Review of a nanobody designed against a Roseicyclus protein

The target was a cyclic nucleotide-binding domain-containing protein from Roseicyclus sp.

Target sequence: MRKDDILGLNLDHYPRQSFGAGDVVLSDGSETDRMLVVIDGRLGIDRVSKPLGPGDIVKSIEFFGASHYAGEVRGRGPGQVAVLPRGAVRACLDAQGAMTWNLACALAIEAIAASKEHA

Starting nanobody, numbered sequentially rather than by an antibody scheme: QVQLQESGGGLVQPGGSLRLSCAASGSIENIEAMGWYRQTPGNQRELVATILVGILPLYADSLKGRFTISRENAENTVYLQMNSLKPEDTAIYYCKYIIPGPNDGLVPYWGQGTQVTVSS

Modelled complex:
């Protein structure tokens, strides 16, 4: 799951964003122009879900399936995320296969469509 | 043809755990994705989690931390560990594999479903 299982990328080669308790790490409506991966600490995604921890990808469904993130993500204490540009993620998936990026996006779009049927 | 065999469903009390497994009959190469979906009456199937094989997992955020997807490399088997189960997790759970087809397309294969019931 961690760096060995995530895209095959060495996360040490990407910028880090530090956060503290209550800091907004991801703003509602921000563009899905980067993927955030927790390196250290915990992030809160909502009041009912368990916080994200090391190795977790922040809102991966929105990253692949939407143009903008929905909802806000805040630190639950001090920590860091790695910031992977969308283009770097795409290049990694393109290297895996011609359809890999499109498959990830299609699965995420499907998931978003199903969740909007919530009533 | 590819056939998927699900197991591990059943009746469990709230707070309990279940581990679902899904195995494909025969040998299959080049599986692109392996995943779990669930369906409640009157609703569409929704993604629980999927693995883009060799790349990364995707999870419904609301289930992250309670449910964990994993795979067994040697057997082309995908698992879903479900912890801290709640009545709203009651559903039919389906596994799905996506495998390259002969026309450069991707072909989904679905299991027959396994019932998970969380009730006191």
């Amino acid at each position: 799951m961690r760096k060995d299982d995530i895209l095959g990328l060495n996360l040490d080669h990407y910028p880090r964003q530090s956060f503290g308790a209550g800091d907004v790490v991801l703003s509602d409506g921000s563009e899905t122009d980067r993927m955030l991966v927790v390196i250290d600490g915990r992030l809160g995604i909502d009041r009912v879900s368990k916080p994200l921890g090391p190795g977790d990808i922040v809102k991966s469904i929105e990253f692949f399936g939407a143009s903008h993130y929905a909802g806000e993500v805040r630190g639950r204490g001090p920590g860091q995320v790695a910031v992977l540009p969308r283009g770097a993620v795409r290049a990694c998936l393109d290297a895996q296969g011609a359809m890999t990026w499109n498959l990830a996006c299609a699965l995420a779009i499907e998931a978003i469509a199903a969740s909007k049927e919530h009533a | 043809q590819v056939q998927l065999q699900e197991s591990g469903g059943g009746l469990v009390q709230p707070g309990g755990s279940l581990r679902l497994s899904c195995a494909a009959s025969g040998s299959i190469e080049n599986i692109e994705a392996m995943g779990w979906y669930r369906q409640t009456p009157g609703n569409q199937r929704e993604l629980v989690a999927t693995i883009l094989v060799g790349i990364l997992p995707l999870y419904a955020d609301s289930l992250k931390g309670r449910f964990t997807i994993s795979r067994e490399n040697a057997e082309n088997t995908v698992y879903l560990q479900m912890n801290s189960l709640k009545p709203e997790d009651t559903a039919i759970y389906y596994c799905k594999y996506i495998i390259p087809g002969p026309n450069d397309g991707l072909v989904p294969y679905w299991g027959q479903g396994t019932q998970v019931t969380v009730s006191s």

All structures and binding effects reported here came from prediction, not measurement.

1. The first variant was Ile55Gly + Leu106Tyr. In the starting binder, which served as the initial reference, CDR2 residue Ile55 lay against target Leu93, Gln96 and Thr100 and shared a backbone hydrogen bond with target Leu7, while CDR3 residue Leu106 touched target Leu103. The variant gave a predicted affinity loss and was dropped. No reliable complex emerged. Glycine probably sacrificed packing and loosened the loop, but the tyrosine may also have contributed.

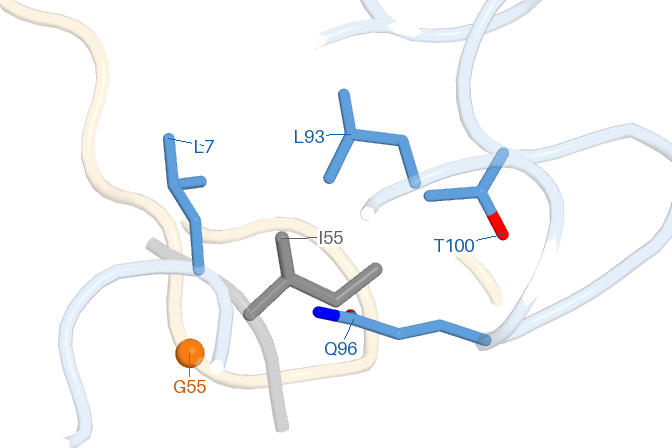
Ile55Gly near target Leu7, Leu93, Gln96 and Thr100, with the old side chain gray, the new residue orange and the target's residues blue. The close-ups each come from a single predicted structure, whose polar contacts are dashed; the text follows the consensus of the predictions, so the two can differ.

2. Ala33Tyr + Ile98Glu changed a CDR1 alanine that grazed target Leu103 and a CDR3 isoleucine that packed against it. The pair was predicted to be strongly affinity-reducing and was not kept. The binder could not be placed with confidence. Crowding by the ring and a charge beside nonpolar Leu103 were both plausible causes.

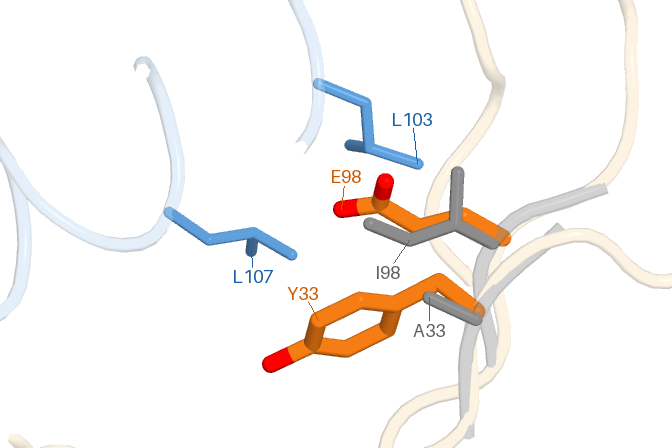
Ala33Tyr + Ile98Glu laid onto the reference pose, with target Leu103 and Leu107.

3. Pro57Thr + Asp104Asn replaced a CDR2 proline that brushed target Ile57 and Ser60, and a CDR3 aspartate with no lasting target contact. The pair seemed to enhance computed affinity, and this variant became the reference. Thr57 had no consistent partner, and Asn104 only just reached target Met99. Binder Leu58 gained target Ile61, but the binder lost packing against target Leu93 and Ile57 and a salt bridge to target Lys59. These contacts did not explain the gain, and neither swap could be credited alone.

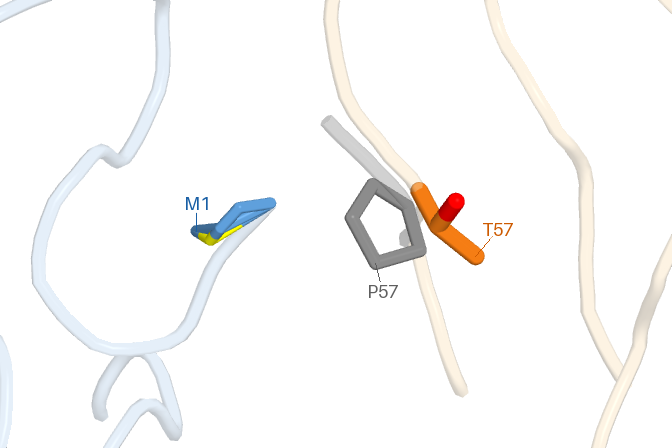
Pro57Thr, shown with target Met1.

4. Asn103Arg altered a CDR3 residue that made no regular contact with the target. The resulting binder was a comparable hit to the reference in prediction, so the reference stood. Arginine found no partner either, which probably explained its small effect, although binder Ile98 lost its contact with target Leu103.

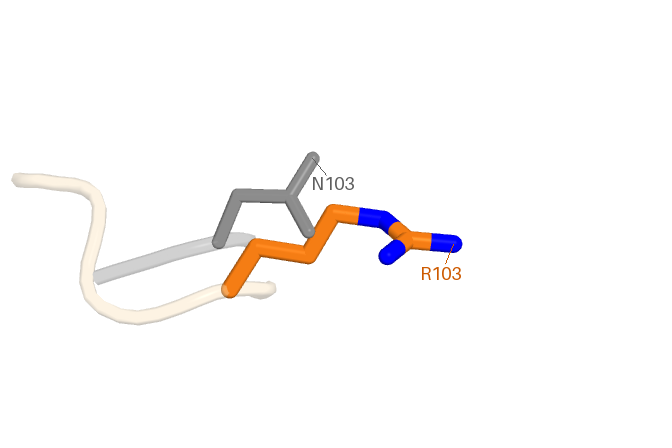
Asn103Arg, with no target residue near enough to draw.

5. Leu52Tyr enlarged a CDR2 side chain seated against Leu103, Ala104 and Leu107 on a target helix. The variant gave a large predicted affinity loss, and leucine stayed. No dependable binding mode was found. The long, rigid phenol was probably too bulky for a position so close to the helix.

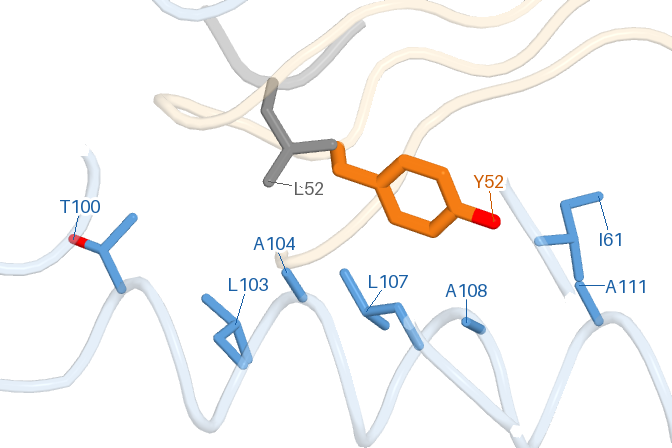
Leu52Tyr among target residues including Leu103, Ala104 and Leu107.

6. Leu56Val shortened a CDR2 residue that touched target Leu7 and Phe64. The swap was modelled as affinity-reducing and was set aside. Valine kept the Leu7 contact but fell short of Phe64, while binder Ile55 regained target Leu93. Leucine's extra carbon was apparently useful for spanning two hydrophobic partners.

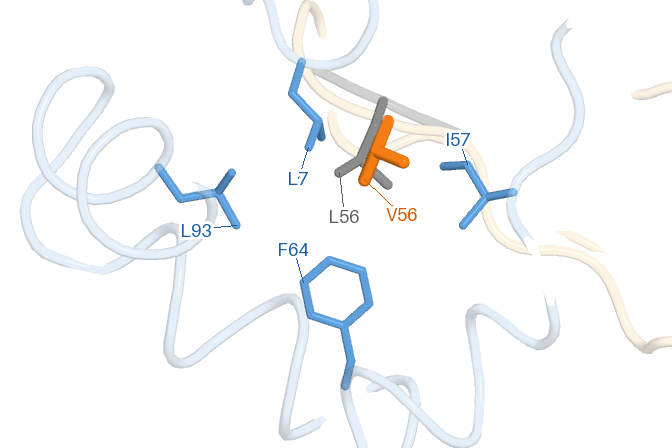
Leu56Val with target Leu7, Ile57, Phe64 and Leu93.

7. Ile55Val + Ile98Tyr changed two isoleucines, the first resting on target Gln96 and Thr100 and the second on target Leu103 and Leu107. Together they seemed to diminish predicted affinity and were not retained. Yet Val55 kept both partners and added packing with target Leu7 and Leu93, plus the backbone bond to Leu7, while Tyr98 kept both leucines. The contacts therefore did not account for the loss or show which swap caused it.

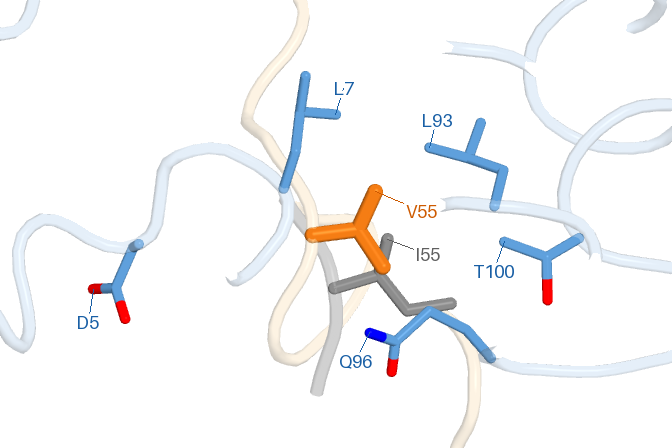
Ile55Val with target Asp5, Leu7, Leu93, Gln96 and Thr100.

8. Leu56Trp put an indole in place of the leucine spanning target Leu7 and Phe64. This binder was a weaker predicted hit than the reference and was dropped. Tryptophan contacted target Ser60, Phe64 and Ala104 but left Leu7. Binder Leu58 lost target Phe64, although binder Tyr37 gained target Glu110. Taken with the valine result, this suggested that position 56 needed to reach both Leu7 and Phe64 without displacing a neighbor.

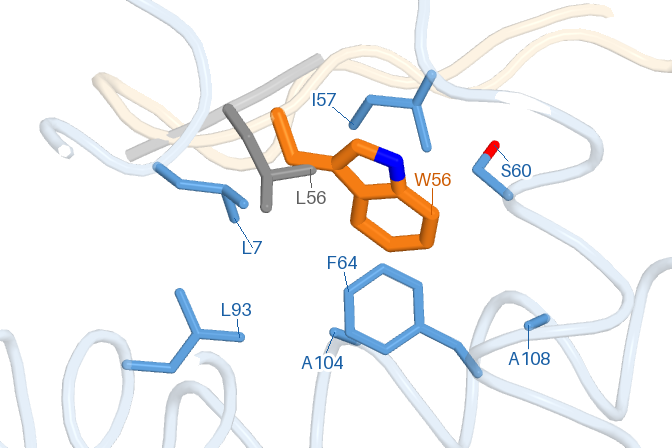
Leu56Trp among target residues including Leu7, Ser60, Phe64 and Ala104.

9. Ala33Glu + Ile55Thr replaced the alanine skimming target Leu103 and Leu107 and the isoleucine lying on target Gln96 and Thr100. The result was a large predicted affinity loss, and neither swap was kept. The modelled complex was too uncertain to read. Both swaps brought polar groups toward a largely nonpolar surface, where shedding water was probably costly, but their effects could not be separated.

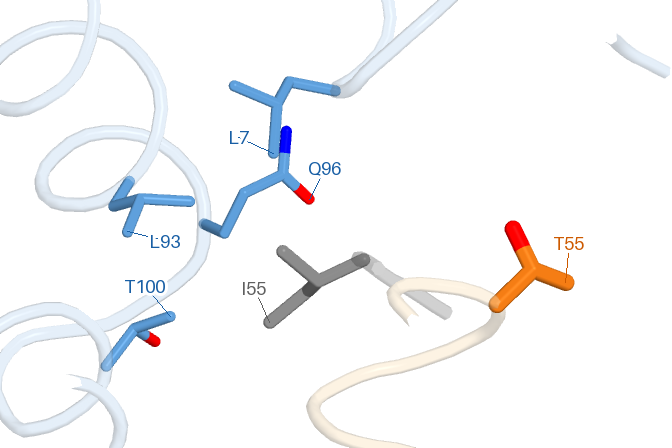
Ile55Thr laid onto the reference pose, with target Leu7, Leu93, Gln96 and Thr100.

10. Leu52Asn exchanged the leucine against target Leu103, Ala104 and Leu107 for an amide of similar size. It was predicted to be strongly affinity-reducing and was discarded. The binder had no well-defined placement. Since size changed little, polarity was the likely problem: those three target side chains offered an amide no hydrogen-bond partner.

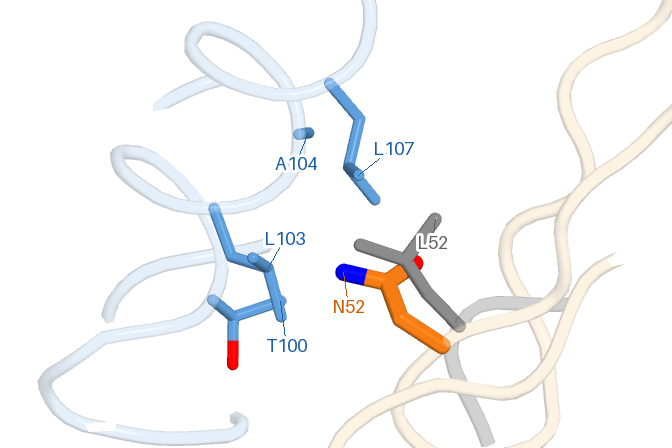
Leu52Asn with target Thr100, Leu103, Ala104 and Leu107.

11. Asn104Asp + Leu106Tyr restored the original aspartate at a position grazing target Met99 and replaced a leucine in contact with target Met99 and Leu103. The pair seemed to diminish computed affinity sharply, leaving the reference unchanged. No trustworthy pose resulted. Both variants carrying Tyr106 had now lost ground, which cast suspicion on the ring, but neither isolated it, and the restored charge may have mattered too.

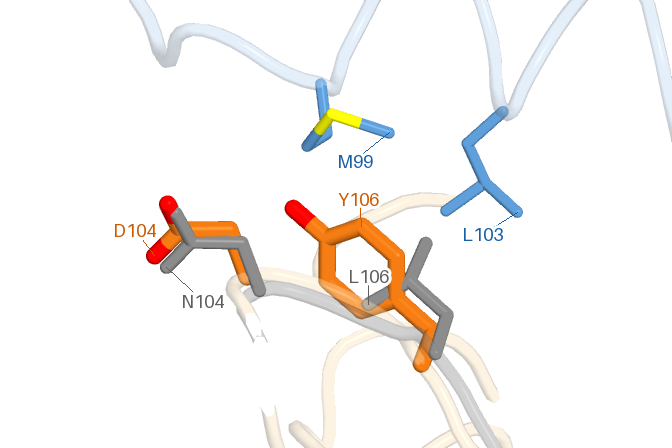
Asn104Asp + Leu106Tyr laid onto the reference pose, with target Met99 and Leu103.

12. Leu52Ile moved the branch point of the side chain touching target Leu103, Ala104 and Leu107. This binder was a stronger predicted hit than the reference and replaced it. Ile52 held Ala104 and Leu107 but no longer Leu103, and binder framework residue Gln44 gained target Ala114. Unlike tyrosine or asparagine, isoleucine preserved both size and nonpolar character, and its shape may have let the binder settle better along the helix.

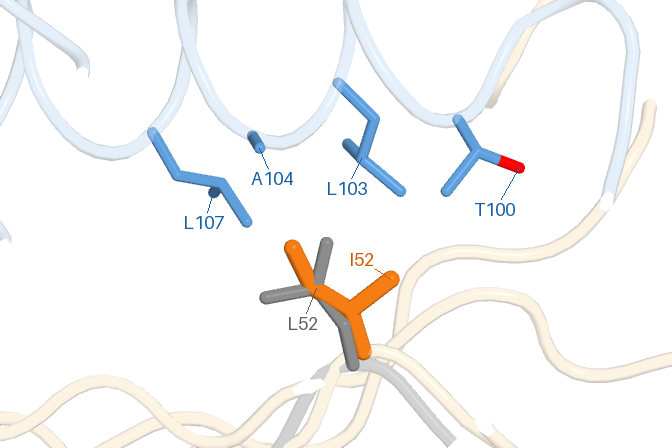
Leu52Ile with target Thr100, Leu103, Ala104 and Leu107.

13. Ile52Gly + Ile98Tyr removed the side chain resting on target Ala104 and Leu107 and enlarged another that touched Leu107. The variant gave a large predicted affinity loss and was dropped. Its position on the target was unresolved. Because Tyr98 had allowed a defined complex in variant 7, the gap at position 52 was the likelier cause, though glycine was not tested alone.

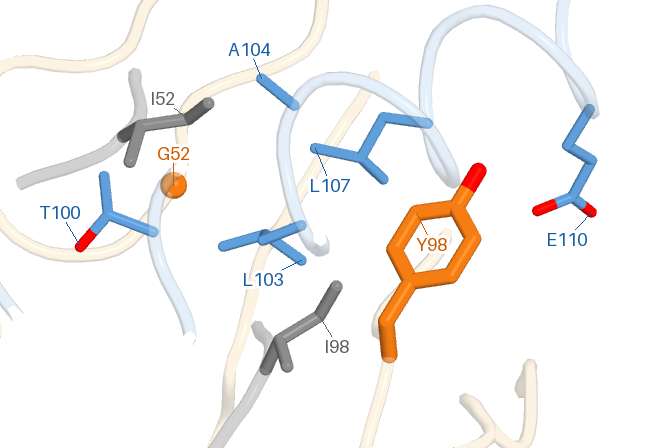
Ile52Gly + Ile98Tyr among target residues including Leu103, Ala104, Leu107 and Glu110.

14. Ile55Leu changed a residue that, in this reference, packed against target Leu7, Leu93 and Gln96 and made the backbone bond to Leu7. The swap was computed to be strongly affinity-reducing, so isoleucine stayed. Leu55 kept the bond and Gln96 and picked up target Thr100, but its packing with Leu7 and Leu93 disappeared. Binder Gln44 also left target Ala114. Hydrophobicity alone was apparently insufficient here, and isoleucine's particular shape probably mattered.

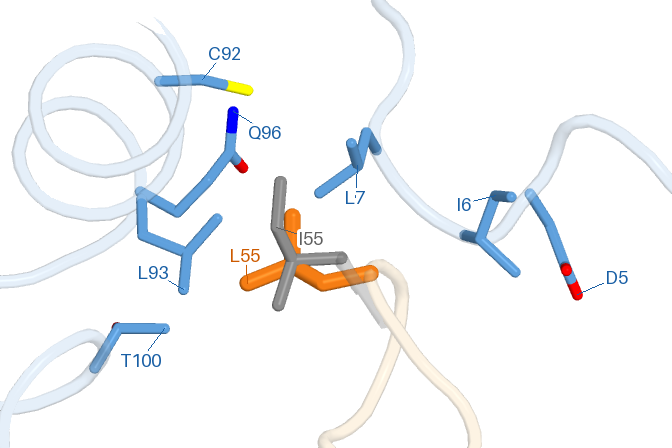
Ile55Leu among target residues including Leu7, Leu93, Gln96 and Thr100.

15. Leu58Tyr replaced a CDR2 leucine lying against target Ile61 and Phe64. It seemed to diminish predicted affinity greatly and was not adopted. Tyrosine retained both partners, added target Ser60 and Leu107, and hydrogen-bonded to the backbone of target Ala104. However, the binder moved on the target, and its Gln44 lost target Ala114. The ring probably won local contacts at the expense of the overall fit.

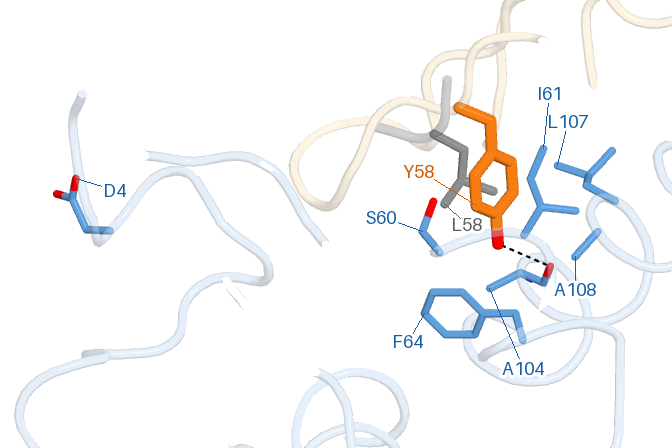
Leu58Tyr among target residues including Ser60, Ile61, Phe64, Ala104 and Leu107.

16. Tyr59Phe removed the hydroxyl from a CDR2 residue in only light contact with target Lys3, Asp4, Ser60 and Ile61. This binder was a stronger hit in prediction and became the reference. The backbone of Phe59 hydrogen-bonded to target Ser60, while binder Leu58 traded target Ile61 for Ser60 and Leu107. Since the new bond came from the backbone, the benefit was probably indirect, through a small reseating of this segment.

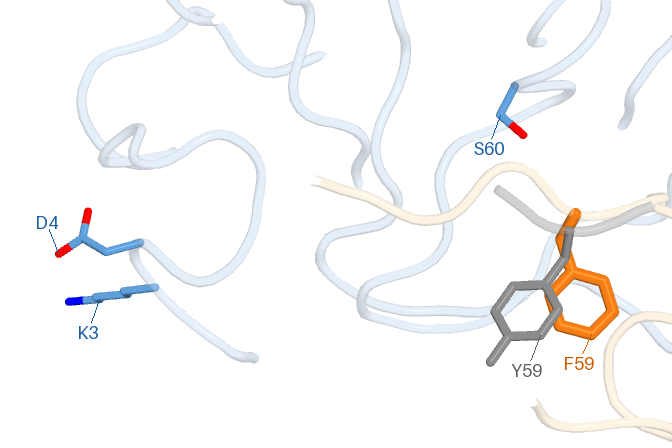
Tyr59Phe with target Lys3, Asp4 and Ser60.

17. Phe59Leu took the ring from the residue whose backbone bonded to target Ser60. The variant gave a predicted affinity loss, and phenylalanine was retained. Leu59 lost the bond and merely brushed target Ser60 and Ile61. Binder Gln44, Leu47 and Leu58 lost target Ala114, Ile61 and Leu107, respectively. New hydrogen bonds from binder Tyr37 to target Glu110 and from binder Lys64 to the backbone of target Ile57 did not compensate. The ring may have helped hold this segment in place.

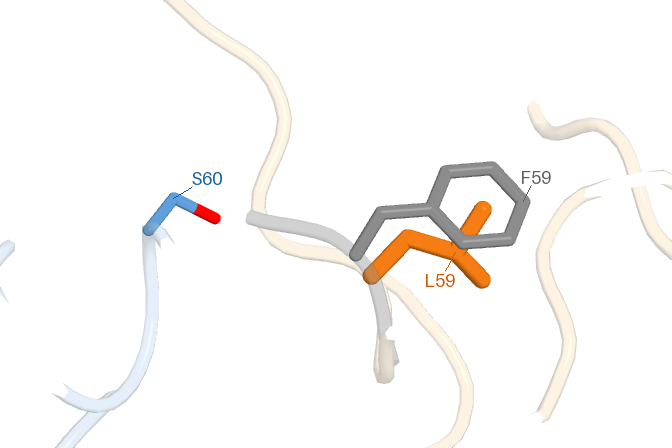
Phe59Leu beside target Ser60.

18. Leu58Gln put an amide where leucine contacted target Ser60, Phe64, Leu107 and Ala108. It was predicted to be strongly affinity-reducing and was discarded. Gln58 found no stable partner and the binder shifted, its Glu32 bonding to target Thr100 and its Thr50 and Phe59 meeting target Leu107. Binder Gln44, Leu47 and Ile55 each lost a contact. Leucine had probably anchored the pose in a mostly hydrophobic patch that suited glutamine poorly.

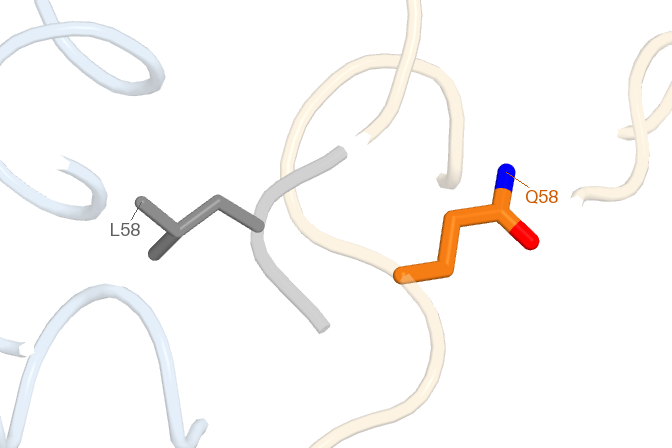
Leu58Gln, with the reference binder laid onto the new pose and no target residue near enough to draw.

19. Ala33Tyr, this time alone, enlarged the alanine that lightly touched target Leu103 and Leu107. It seemed to diminish computed affinity severely, and the reference stood. No credible complex was obtained. The swap was thus damaging without Ile98Glu, leaving that glutamate's role in variant 2 unknown. Position 33 probably had room for only a small side chain, which also fitted the variant carrying Ala33Glu.

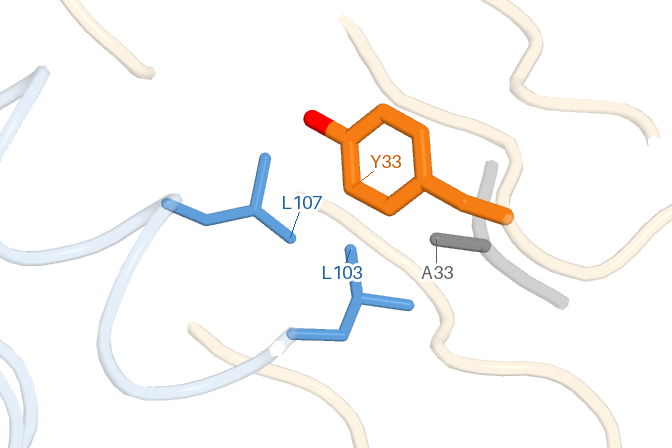
Ala33Tyr with target Leu103 and Leu107.

The best design was variant 16, which carried Leu52Ile + Pro57Thr + Tyr59Phe + Asp104Asn. It was predicted to bind far better than the starting nanobody, and its interface was modelled with confidence.

Final sequence: QVQLQESGGGLVQPGGSLRLSCAASGSIENIEAMGWYRQTPGNQRELVATIIVGILTLFADSLKGRFTISRENAENTVYLQMNSLKPEDTAIYYCKYIIPGPNNGLVPYWGQGTQVTVSS

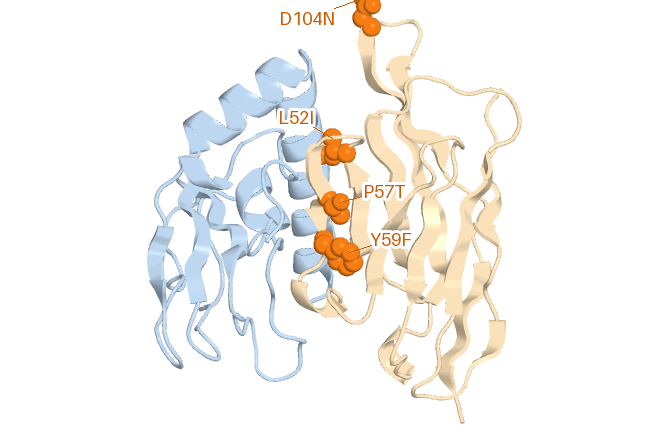
The whole final complex, with the target pale blue, the binder pale orange and the side chains that differ from the start as orange spheres.

The predictions favored a binder that presented closely fitted aliphatic side chains to target Leu7, Phe64 and the helical surface from Leu93 to Ala111. CDR2 carried the core of this interface. Binder position 52 did best with isoleucine against target Ala104. Position 55 also preferred isoleucine, lying on target Leu93, Gln96 and Thr100 with its backbone bonded to target Leu7. Leucine suited positions 56 and 58, where both side chains met target Phe64, and phenylalanine suited position 59, whose backbone bonded to target Ser60.

Around that core, the predictions supported keeping binder Ala33 small and retaining Ile98 and Leu106 over target Leu103, although the latter two were changed only in pairs. Binder Thr57 and Asn104 were likewise supported only together. The final model also placed binder Gln44 against target Ala114 and Glu117 and binder Leu47 against target Ile61 and Ala111, with salt bridges from binder Lys64 to target Asp56 and from binder Lys96 to target Glu110. None of those four binder positions was varied.

The changes to avoid, by these predictions, were large aromatic rings at binder positions 33, 52, 56 and 58, polar amides at 52 and 58, and smaller side chains at 56 and 59. Extra contacts alone were a poor guide to predicted affinity. Conservative swaps were the most productive, but each depended on its site: isoleucine was favored over leucine at both 52 and 55, and leucine was tolerated at the first yet very costly at the second.